The target is a glutaredoxin domain-containing protein, and the starting design is a 77-residue minibinder.

Target sequence: MRFLLKGFRNGLGAIIAFISWIVPVSKVKRTSEQQHKVDKETINIELYQFFGCPFCIKTRRMIKRLNLHIITRNAQTIGSKFRDEIQRETGKVQVPCLKITNGDEVQWMFESNEISTYLNKHFR

Starting design: DEEIIILIEFIQQIIDDLNIIIDIFDDYDDAAEEKEEEGESEEERRMRRFVRRIKSRLRIIISILRRIKSILIAQLQ

Co-folded model of the target and the binder:
Amino acid sequence: MRFLLKGFRNGLGAIIAFISWIVPVSKVKRTSEQQHKVDKETINIELYQFFGCPFCIKTRRMIKRLNLHIITRNAQTIGSKFRDEIQRETGKVQVPCLKITNGDEVQWMFESNEISTYLNKHFR
Amino acid sequence: DEEIIILIEFIQQIIDDLNIIIDIFDDYDDAAEEKEEEGESEEERRMRRFVRRIKSRLRIIISILRRIKSILIAQLQ
């Protein structure tokens, strides 16, 4: 039973990825000065994600809509640097996840809805 | 009980995926709203109606899935 449910969910994820590829994202408009300020404010934010994960697709579309230049990290590949890091630092490999670095302090923000709220509040 | 919980989680995952599809189509509507202010062709109007229809049908499916989820939750009690 679980194997069949997972197969169905993966197929739906592929459909979402296809629709996302076809439908463009309308970006917010900013002056060059405003965009420079946003780029400086997001320099310490990194998105840990799986390419085909529906919630990651949603998060990437929001980042694109807000015209943010956030670094993305592929946490999908077993044994990779970024997957090992998120497992070590948080005890789980859960994506989408923002790594927000503030000096020596690192915040890991999980849950796509929380990430969306944060990004909309700070960088609209 | 474990099987019911698995089904509840699966249904929720499907609901989440369908809402993401609706969100993507909302991006289309935002772009079309901007173009409507500048003038819109008949072909673009037909596409907007098509997108609205798809979103409406997806919302109906989500509503049905939420009802099924509620029934399954009630069986755990």
């Amino acid at each position: 039973m679980r194997f069949l449910l997972k197969g169905f969910r993966n197929g739906l994820g592929a459909i979402i990825a296809f629709i996302s590829w076809i439908v463009p994202v309308s970006k917010v408009k900013r002056t060059s000065e405003q965009q420079h300020k946003v780029d400086k404010e997001t320099i310490n934010i990194e998105l840990y994600q799986f390419f085909g994960c529906p919630f990651c697709i949603k998060t990437r579309r929001m980042i694109k809509r807000l015209n943010l230049h956030i670094i993305t990290r592929n946490a999908q590949t077993i044994g990779s640097k970024f997957r090992d890091e998120i497992q070590r630092e948080t005890g789980k490999v859960q994506v989408p996840c923002l790594k927000i670095t503030n000096g020596d302090e690192v915040q890991w923000m999980f849950e796509s809805n929380e990430i969306s709220t944060y990004l909309n509040k700070h960088f609209r | 009980d474990e099987e019911i919980i698995i089904l509840i989680e699966f249904i929720q995952q499907i609901i989440d995926d369908l809402n993401i599809i609706i969100d993507i189509f909302d991006d289309y509507d935002d772009a079309a709203e901007e173009k409507e202010e500048e003038g819109e062709s008949e072909e673009e109007r037909r596409m907007r109606r098509f997108v609205r229809r798809i979103k409406s049908r997806l919302r109906i499916i989500i509503s049905i899935l939420r009802r099924i989820k509620s029934i399954l939750i009630a069986q755990l009690q």

The binder lays its first helix across the target. Its F10, I14, I20, I21, I24 and F25 meet a largely hydrophobic surface that includes target L5, F8, L12, I16, I19, V23, P54 and F55. Alongside them, binder D17, D23 and D27 form salt bridges with target R9, K58, R61 and R65. All structures and binding effects here are model predictions, so experiments might show something different.

Each step edits the running best, which at first is the starting design.

## Step 1: positions 10 and 20

Binder F10 rests on target L5 and F8, and binder I20 on target P54, F55 and K58. Is predicted binding preserved, improved, or reduced following F10->Y + I20->L? Reduced, so the starting design stays. Y10 loses target F8, while L20 gives up target F55 and reaches I16 and I57. Weaker packing against these aromatic rings may be the cost, but either edit could be responsible.

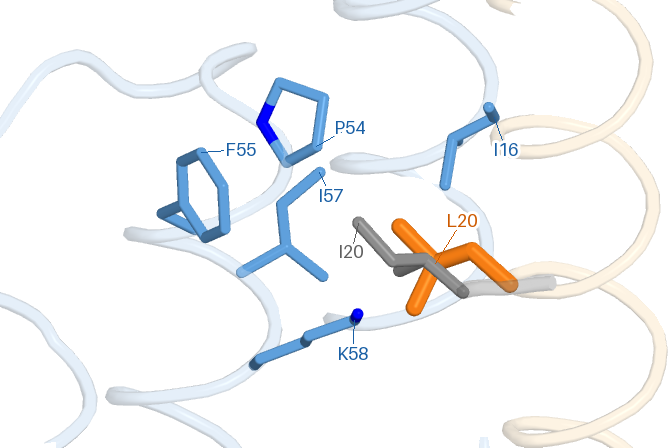
I20->L among target I16, P54, F55, I57 and K58, with the old side chain gray, the new one orange and the target's residues blue. Here and below, any dashes link polar atoms that lie close in one sampled model; only those that persist from model to model count as bonds in the text.

## Step 2: position 23

Binder D23 forms a salt bridge with target K58. Is this binder improved by D23->E? It appears not; predicted binding is about the same, and the edit is not kept. The longer glutamate holds the bridge and also lies against the lysine, suggesting that either acid serves here.

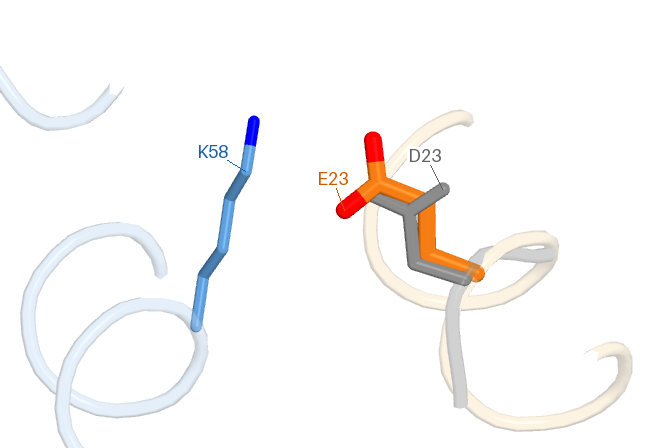
D23->E beside target K58.

## Step 3: positions 6 and 28

Binder I6 leans on target R2, and binder Y28 grazes target V23. Is the I6->L + Y28->N variant worth pursuing for binding? No, it is predicted to bind far worse. L6 still meets target R2, and N28 sits against target V23, so the contacts do not explain the drop.

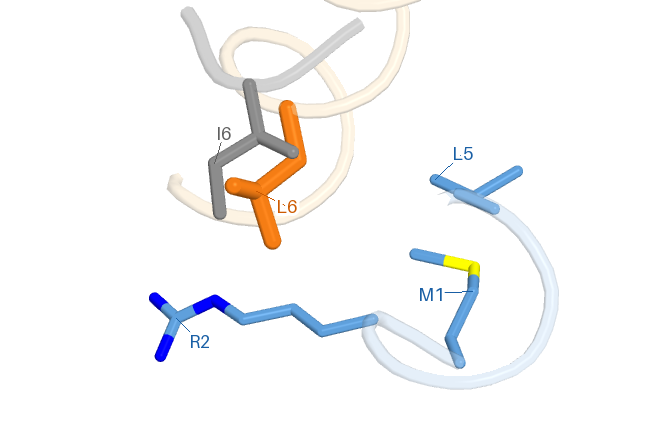
I6->L near target M1, R2 and L5.

## Step 4: positions 17 and 25

Binder D17 pairs with target R9 and touches L12, I16 and P54, while binder F25 covers target I19. Where does the D17->Q + F25->L variant land relative to the running best? Below it in predicted binding. Neutral Q17 keeps the hydrophobic neighbors but loses target R9, and the smaller L25 only brushes target I19 and V23. The lost charge pair, the thinner packing or both could account for this.

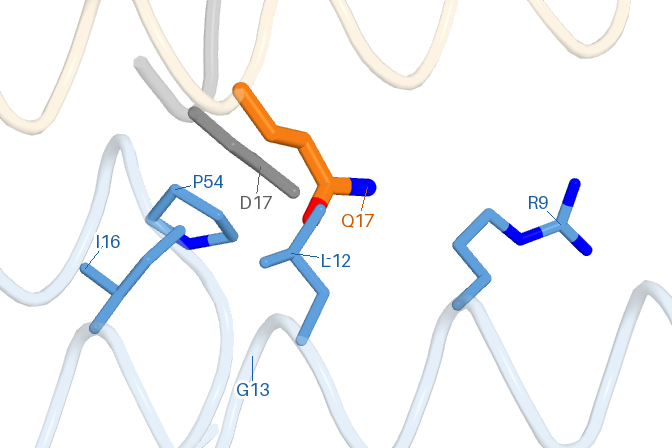
D17->Q among target R9, L12, G13, I16 and P54.

## Step 5: positions 14 and 31

Binder I14 contacts target F8 and L12, and binder A31 only just reaches target S26. Is predicted binding preserved, improved, or reduced following I14->V + A31->V? Improved, and both edits are carried forward in the new running best. V14 retains only target F8, while V31 settles onto the target loop at P24, V25 and S26. Extra nonpolar contact with that loop is a plausible reason, though neither edit is tested alone.

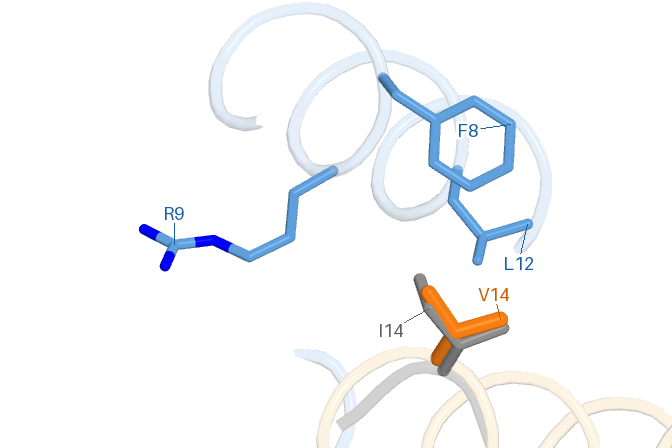
I14->V near target F8, R9 and L12.

## Step 6: positions 10 and 24

Binder F10 lies on target L5 and F8, and binder I24 nestles among target I19, S20, V23 and R61. Is this binder improved by F10->Y + I24->V? It appears not; predicted binding worsens sharply. The binder shifts, with Y10 meeting target R2, L5 and K6, and V24 meeting target K58 and R61. Tyrosine again misses target F8, and valine may be too short for the hydrophobic patch, but their effects cannot be separated.

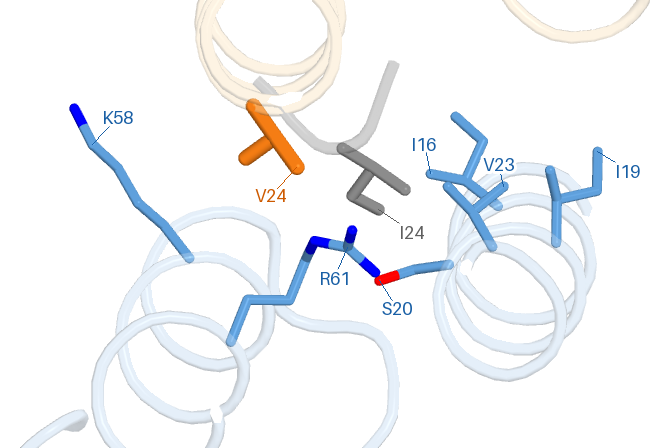
I24->V among target I16, I19, S20, V23, K58 and R61.

## Step 7: positions 6 and 21

Binder I6 touches target R2, and binder I21 sits on target I16. Is the I6->T + I21->K variant worth pursuing for binding? No, its predicted binding is far worse, and no reliable placement emerges. A charged lysine would probably suit the nonpolar surface at target I16 poorly, although T6 may contribute too.

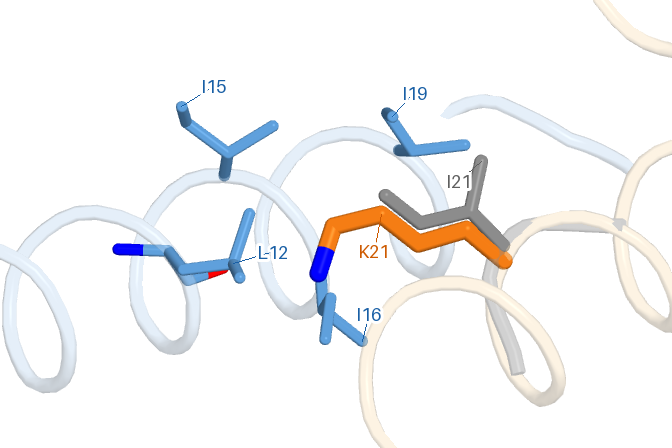
I21->K near target L12, I15, I16 and I19, with the variant laid onto the earlier design's pose.

## Step 8: positions 13 and 24

Binder Q13 lies against target R9 and hydrogen-bonds to it, while binder I24 contacts target I19, S20, V23 and R61. Where does the Q13->W + I24->Q variant land relative to the running best? Far below it in the prediction, with the binder's position left uncertain. Tryptophan may crowd the arginine, and glutamine brings a polar amide to a largely hydrophobic site. Either could unsettle the interface.

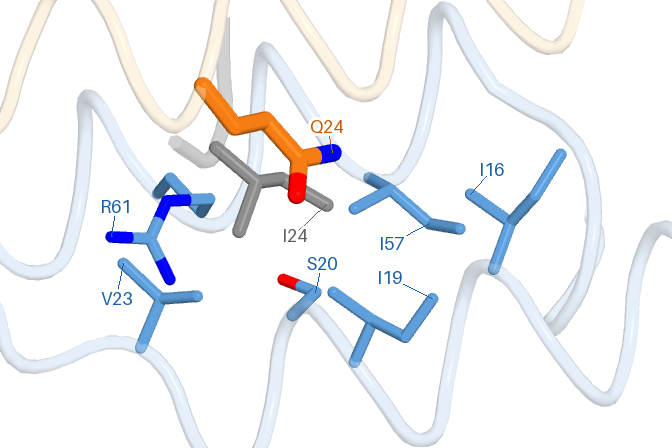
I24->Q among target I16, I19, S20, V23, I57 and R61.

## Step 9: positions 10 and 20

Binder F10 meets target L5 and F8, and binder I20 meets target P54, F55 and K58. Is predicted binding preserved, improved, or reduced following F10->I + I20->D? Greatly reduced, and the complex cannot be modelled with confidence. Burying an aspartate against proline and phenylalanine is likely to be costly, even with a lysine nearby. Losing the aromatic ring at binder position 10 may also matter.

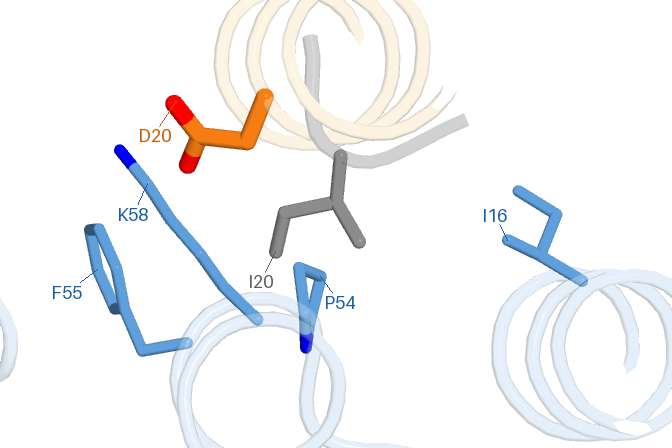
I20->D near target I16, P54, F55 and K58.

## Step 10: positions 21 and 27

Binder I21 rests on target I16, and binder D27 forms salt bridges with target R61 and R65. Is this binder improved by I21->T + D27->E? It appears not; predicted binding worsens. The binder moves, and E27 pairs with target K58 in place of the arginines. T21 still touches target I16, but binder contacts with target F8, L12 and F55 are lost. The longer acid or the more polar threonine may favor this displaced arrangement.

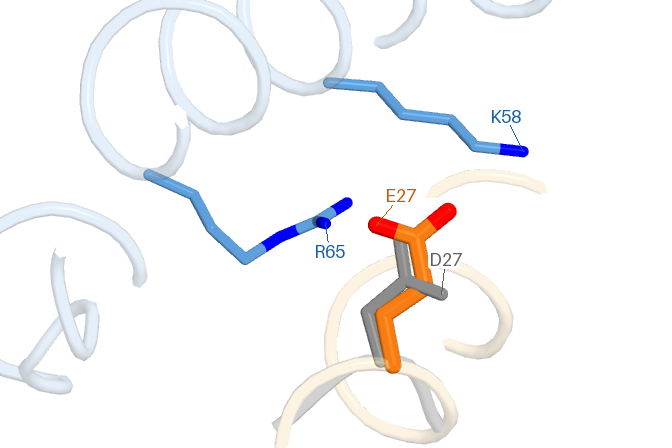
D27->E with target K58 and R65, the old binder laid onto the new pose.

## Step 11: positions 24 and 27

Binder I24 fits among target I19, S20, V23 and R61, close to where binder D27 pairs with target R61 and R65. Is the I24->T + D27->N variant worth pursuing for binding? No, it is predicted to bind much worse. In a shifted pose, T24 keeps only target R61, and N27 finds no lasting partner. Hydrophobic packing and charge pairing go together, so this step cannot tell their effects apart.

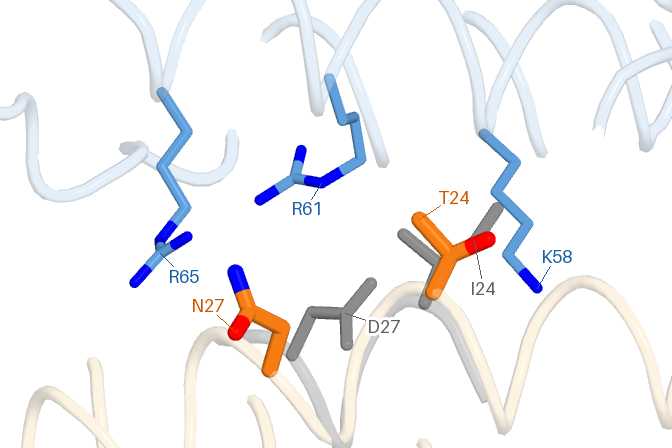
I24->T + D27->N with target K58, R61 and R65, the old binder laid onto the new pose.

## Step 12: position 24

Binder I24 lies between target I19, S20, V23 and R61. Where does the I24->R variant land relative to the running best? Far below it in predicted binding, with no dependable pose. Arginine would put a long, positively charged side chain on a nonpolar patch next to target R61, which probably fits neither the space nor the charge.

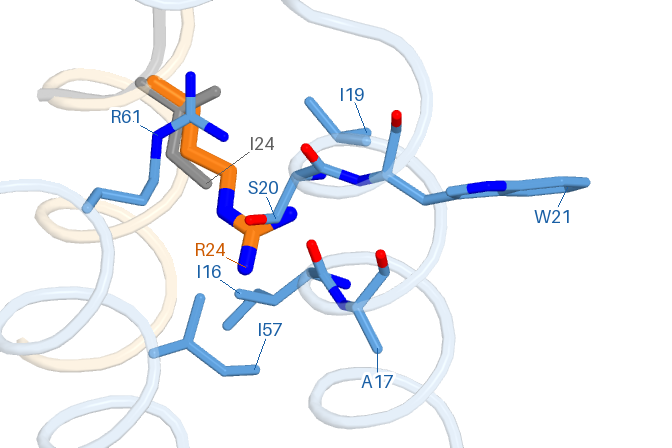
I24->R among target I16, A17, I19, S20, W21, I57 and R61, with the variant laid onto the earlier design's pose.

## Step 13: position 24

The running best still has I24 against target I19, S20, V23 and R61. Is predicted binding preserved, improved, or reduced following I24->T alone? Greatly reduced. As in step 11, the binder shifts, T24 keeps only target R61, and more distant contacts with target F8, L12 and F55 disappear. Threonine is branched like isoleucine but smaller and polar. Together with the valine, glutamine and arginine variants, this suggests that a well-fitting hydrophobic side chain here holds the helix in place.

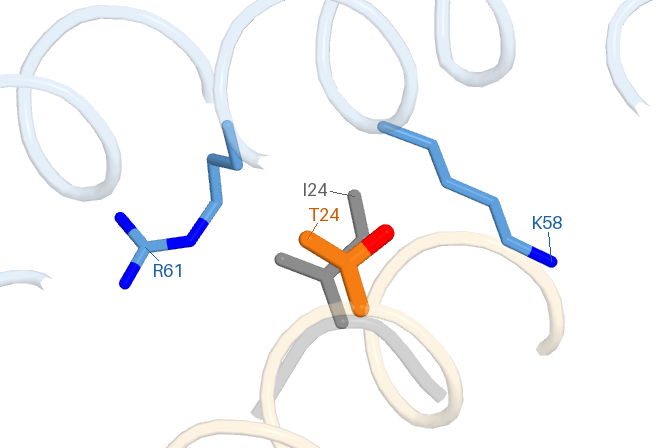
I24->T with target K58 and R61, the old binder laid onto the new pose.

## Step 14: position 27

Binder D27 pairs with target R61 and R65. Is this binder improved by D27->N alone? It appears not; predicted binding falls steeply. N27 merely grazes target R61, binder V31 loses target V25, and binder E34 loses a hydrogen bond to target S26. Asparagine is nearly the same shape as aspartate, so the missing negative charge is the likely cause. Each edit from step 11 is thus damaging by itself in the predictions.

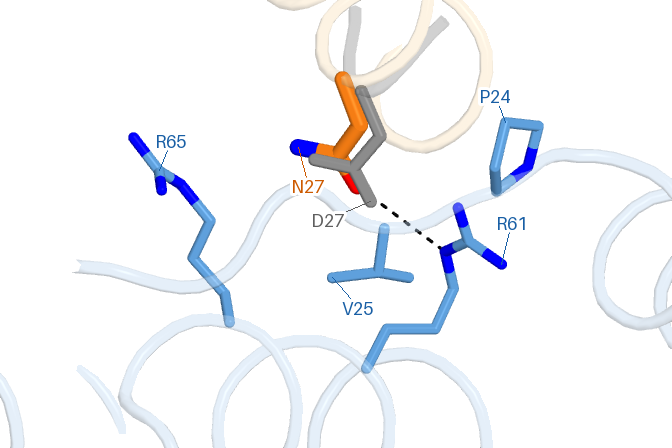
D27->N near target P24, V25, R61 and R65.

## Step 15: position 2

Binder E2 makes only glancing contact with target R2. Is the E2->K variant worth pursuing for binding? Not for binding; the prediction is essentially unchanged, and the edit is not kept. K2 has no steady contact with the target. This position is probably too peripheral for a charge reversal to matter.

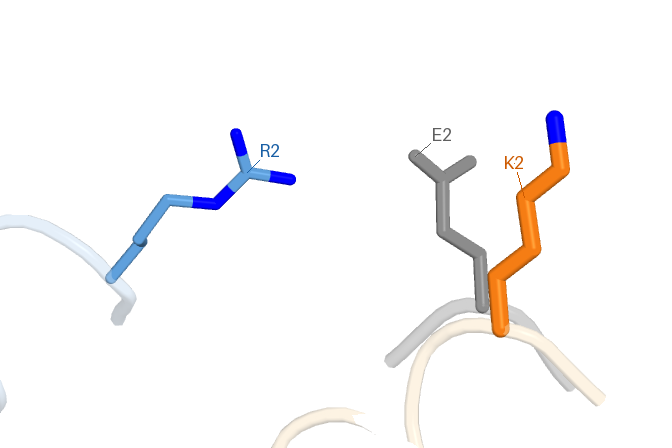
E2->K near target R2.

## Step 16: position 27

Binder D27 offers its negative charge to target R61 and R65. Where does the D27->R variant land relative to the running best? Far below it in predicted binding. R27 puts a positive charge close to target R65, and binder V31 loses target P24 and V25. Repulsion probably replaces attraction and loosens the neighboring loop contact.

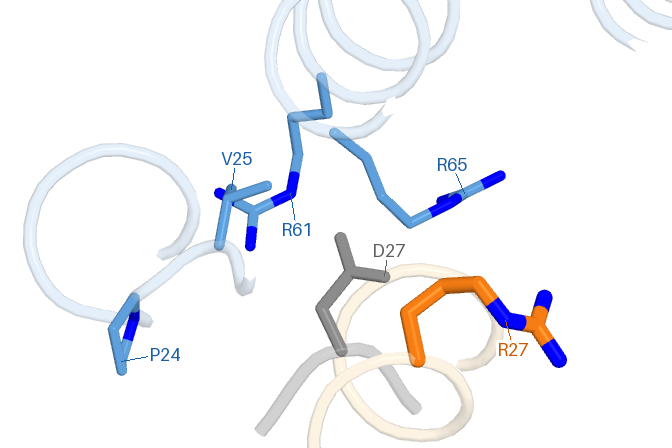
D27->R near target P24, V25, R61 and R65.

## Step 17: position 13

Binder Q13 presses against target R9 and forms a hydrogen bond with it. Is predicted binding preserved, improved, or reduced following Q13->G? Improved, and this variant becomes the running best. G13 hardly touches the arginine, and glycine usually destabilizes helices, so the gain is not obvious from the contacts. Removing the side chain may leave target R9 more room to settle against binder F10 and D17.

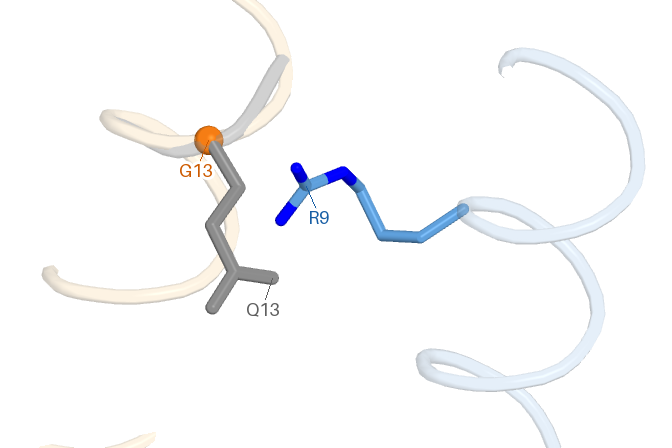
Q13->G beside target R9.

## Step 18: positions 3 and 27

Binder E3 rests on target M1, and binder D27 bridges target R61 and R65. Is this binder improved by E3->Y + D27->P? It appears not; predicted binding is far worse. Y3 still meets target M1, but P27 makes no stable contact, and binder V31 comes away from the target loop. Proline removes the charge and tends to distort a helix, making it the likelier cause, though the edits are not separated.

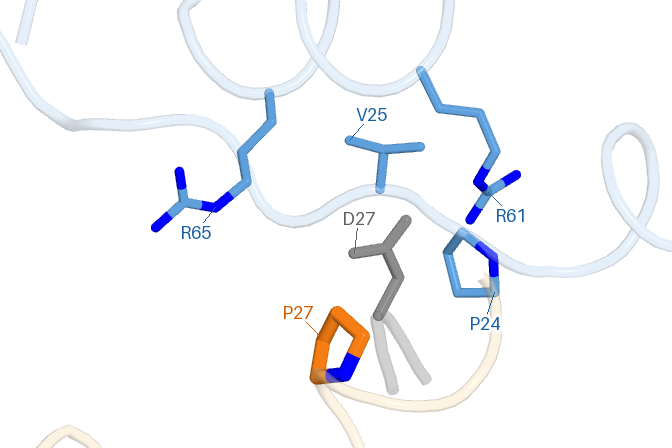
D27->P near target P24, V25, R61 and R65.

## What the target wants

The best design overall comes from step 17 and carries Q13->G + I14->V + A31->V. It is predicted to bind far better than the starting design, and its interface is modelled with confidence.

Final design: DEEIIILIEFIQGVIDDLNIIIDIFDDYDDVAEEKEEEGESEEERRMRRFVRRIKSRLRIIISILRRIKSILIAQLQ

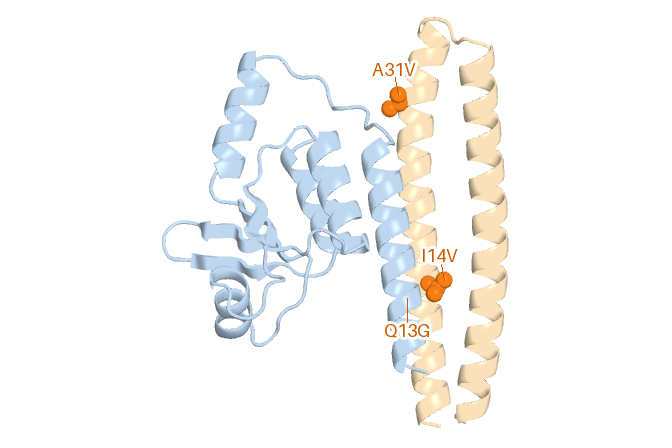
The whole final complex, with the target pale blue, the binder pale orange and the side chains that differ from the start as orange spheres.

The predictions favor a helix with a hydrophobic face and acids placed to meet the target's positive charges. The clearest requirements are at binder positions 24 and 27. Position 24 favors isoleucine against target I19, S20, V23 and R61, and every smaller, polar or charged replacement tried fares badly. Position 27 favors aspartate for target R61 and R65. Neutral or positive replacements are heavily penalized, and even glutamate does worse when paired with I21->T.

Binder F10, I20, I21 and F25 supply further hydrophobic packing, and D17 pairs with target R9. The predictions favor keeping them, though the evidence comes only from paired edits. Valines at binder positions 14 and 31 are favored together, with V31 extending the interface onto the target loop. Position 13 does better with glycine than glutamine, position 23 accepts either acid, and position 2 tolerates a charge reversal.

The changes to avoid, by these predictions, are polar or charged side chains on the hydrophobic face, a missing acid or an added positive charge beside target R61 and R65, and probably proline within the binding helix.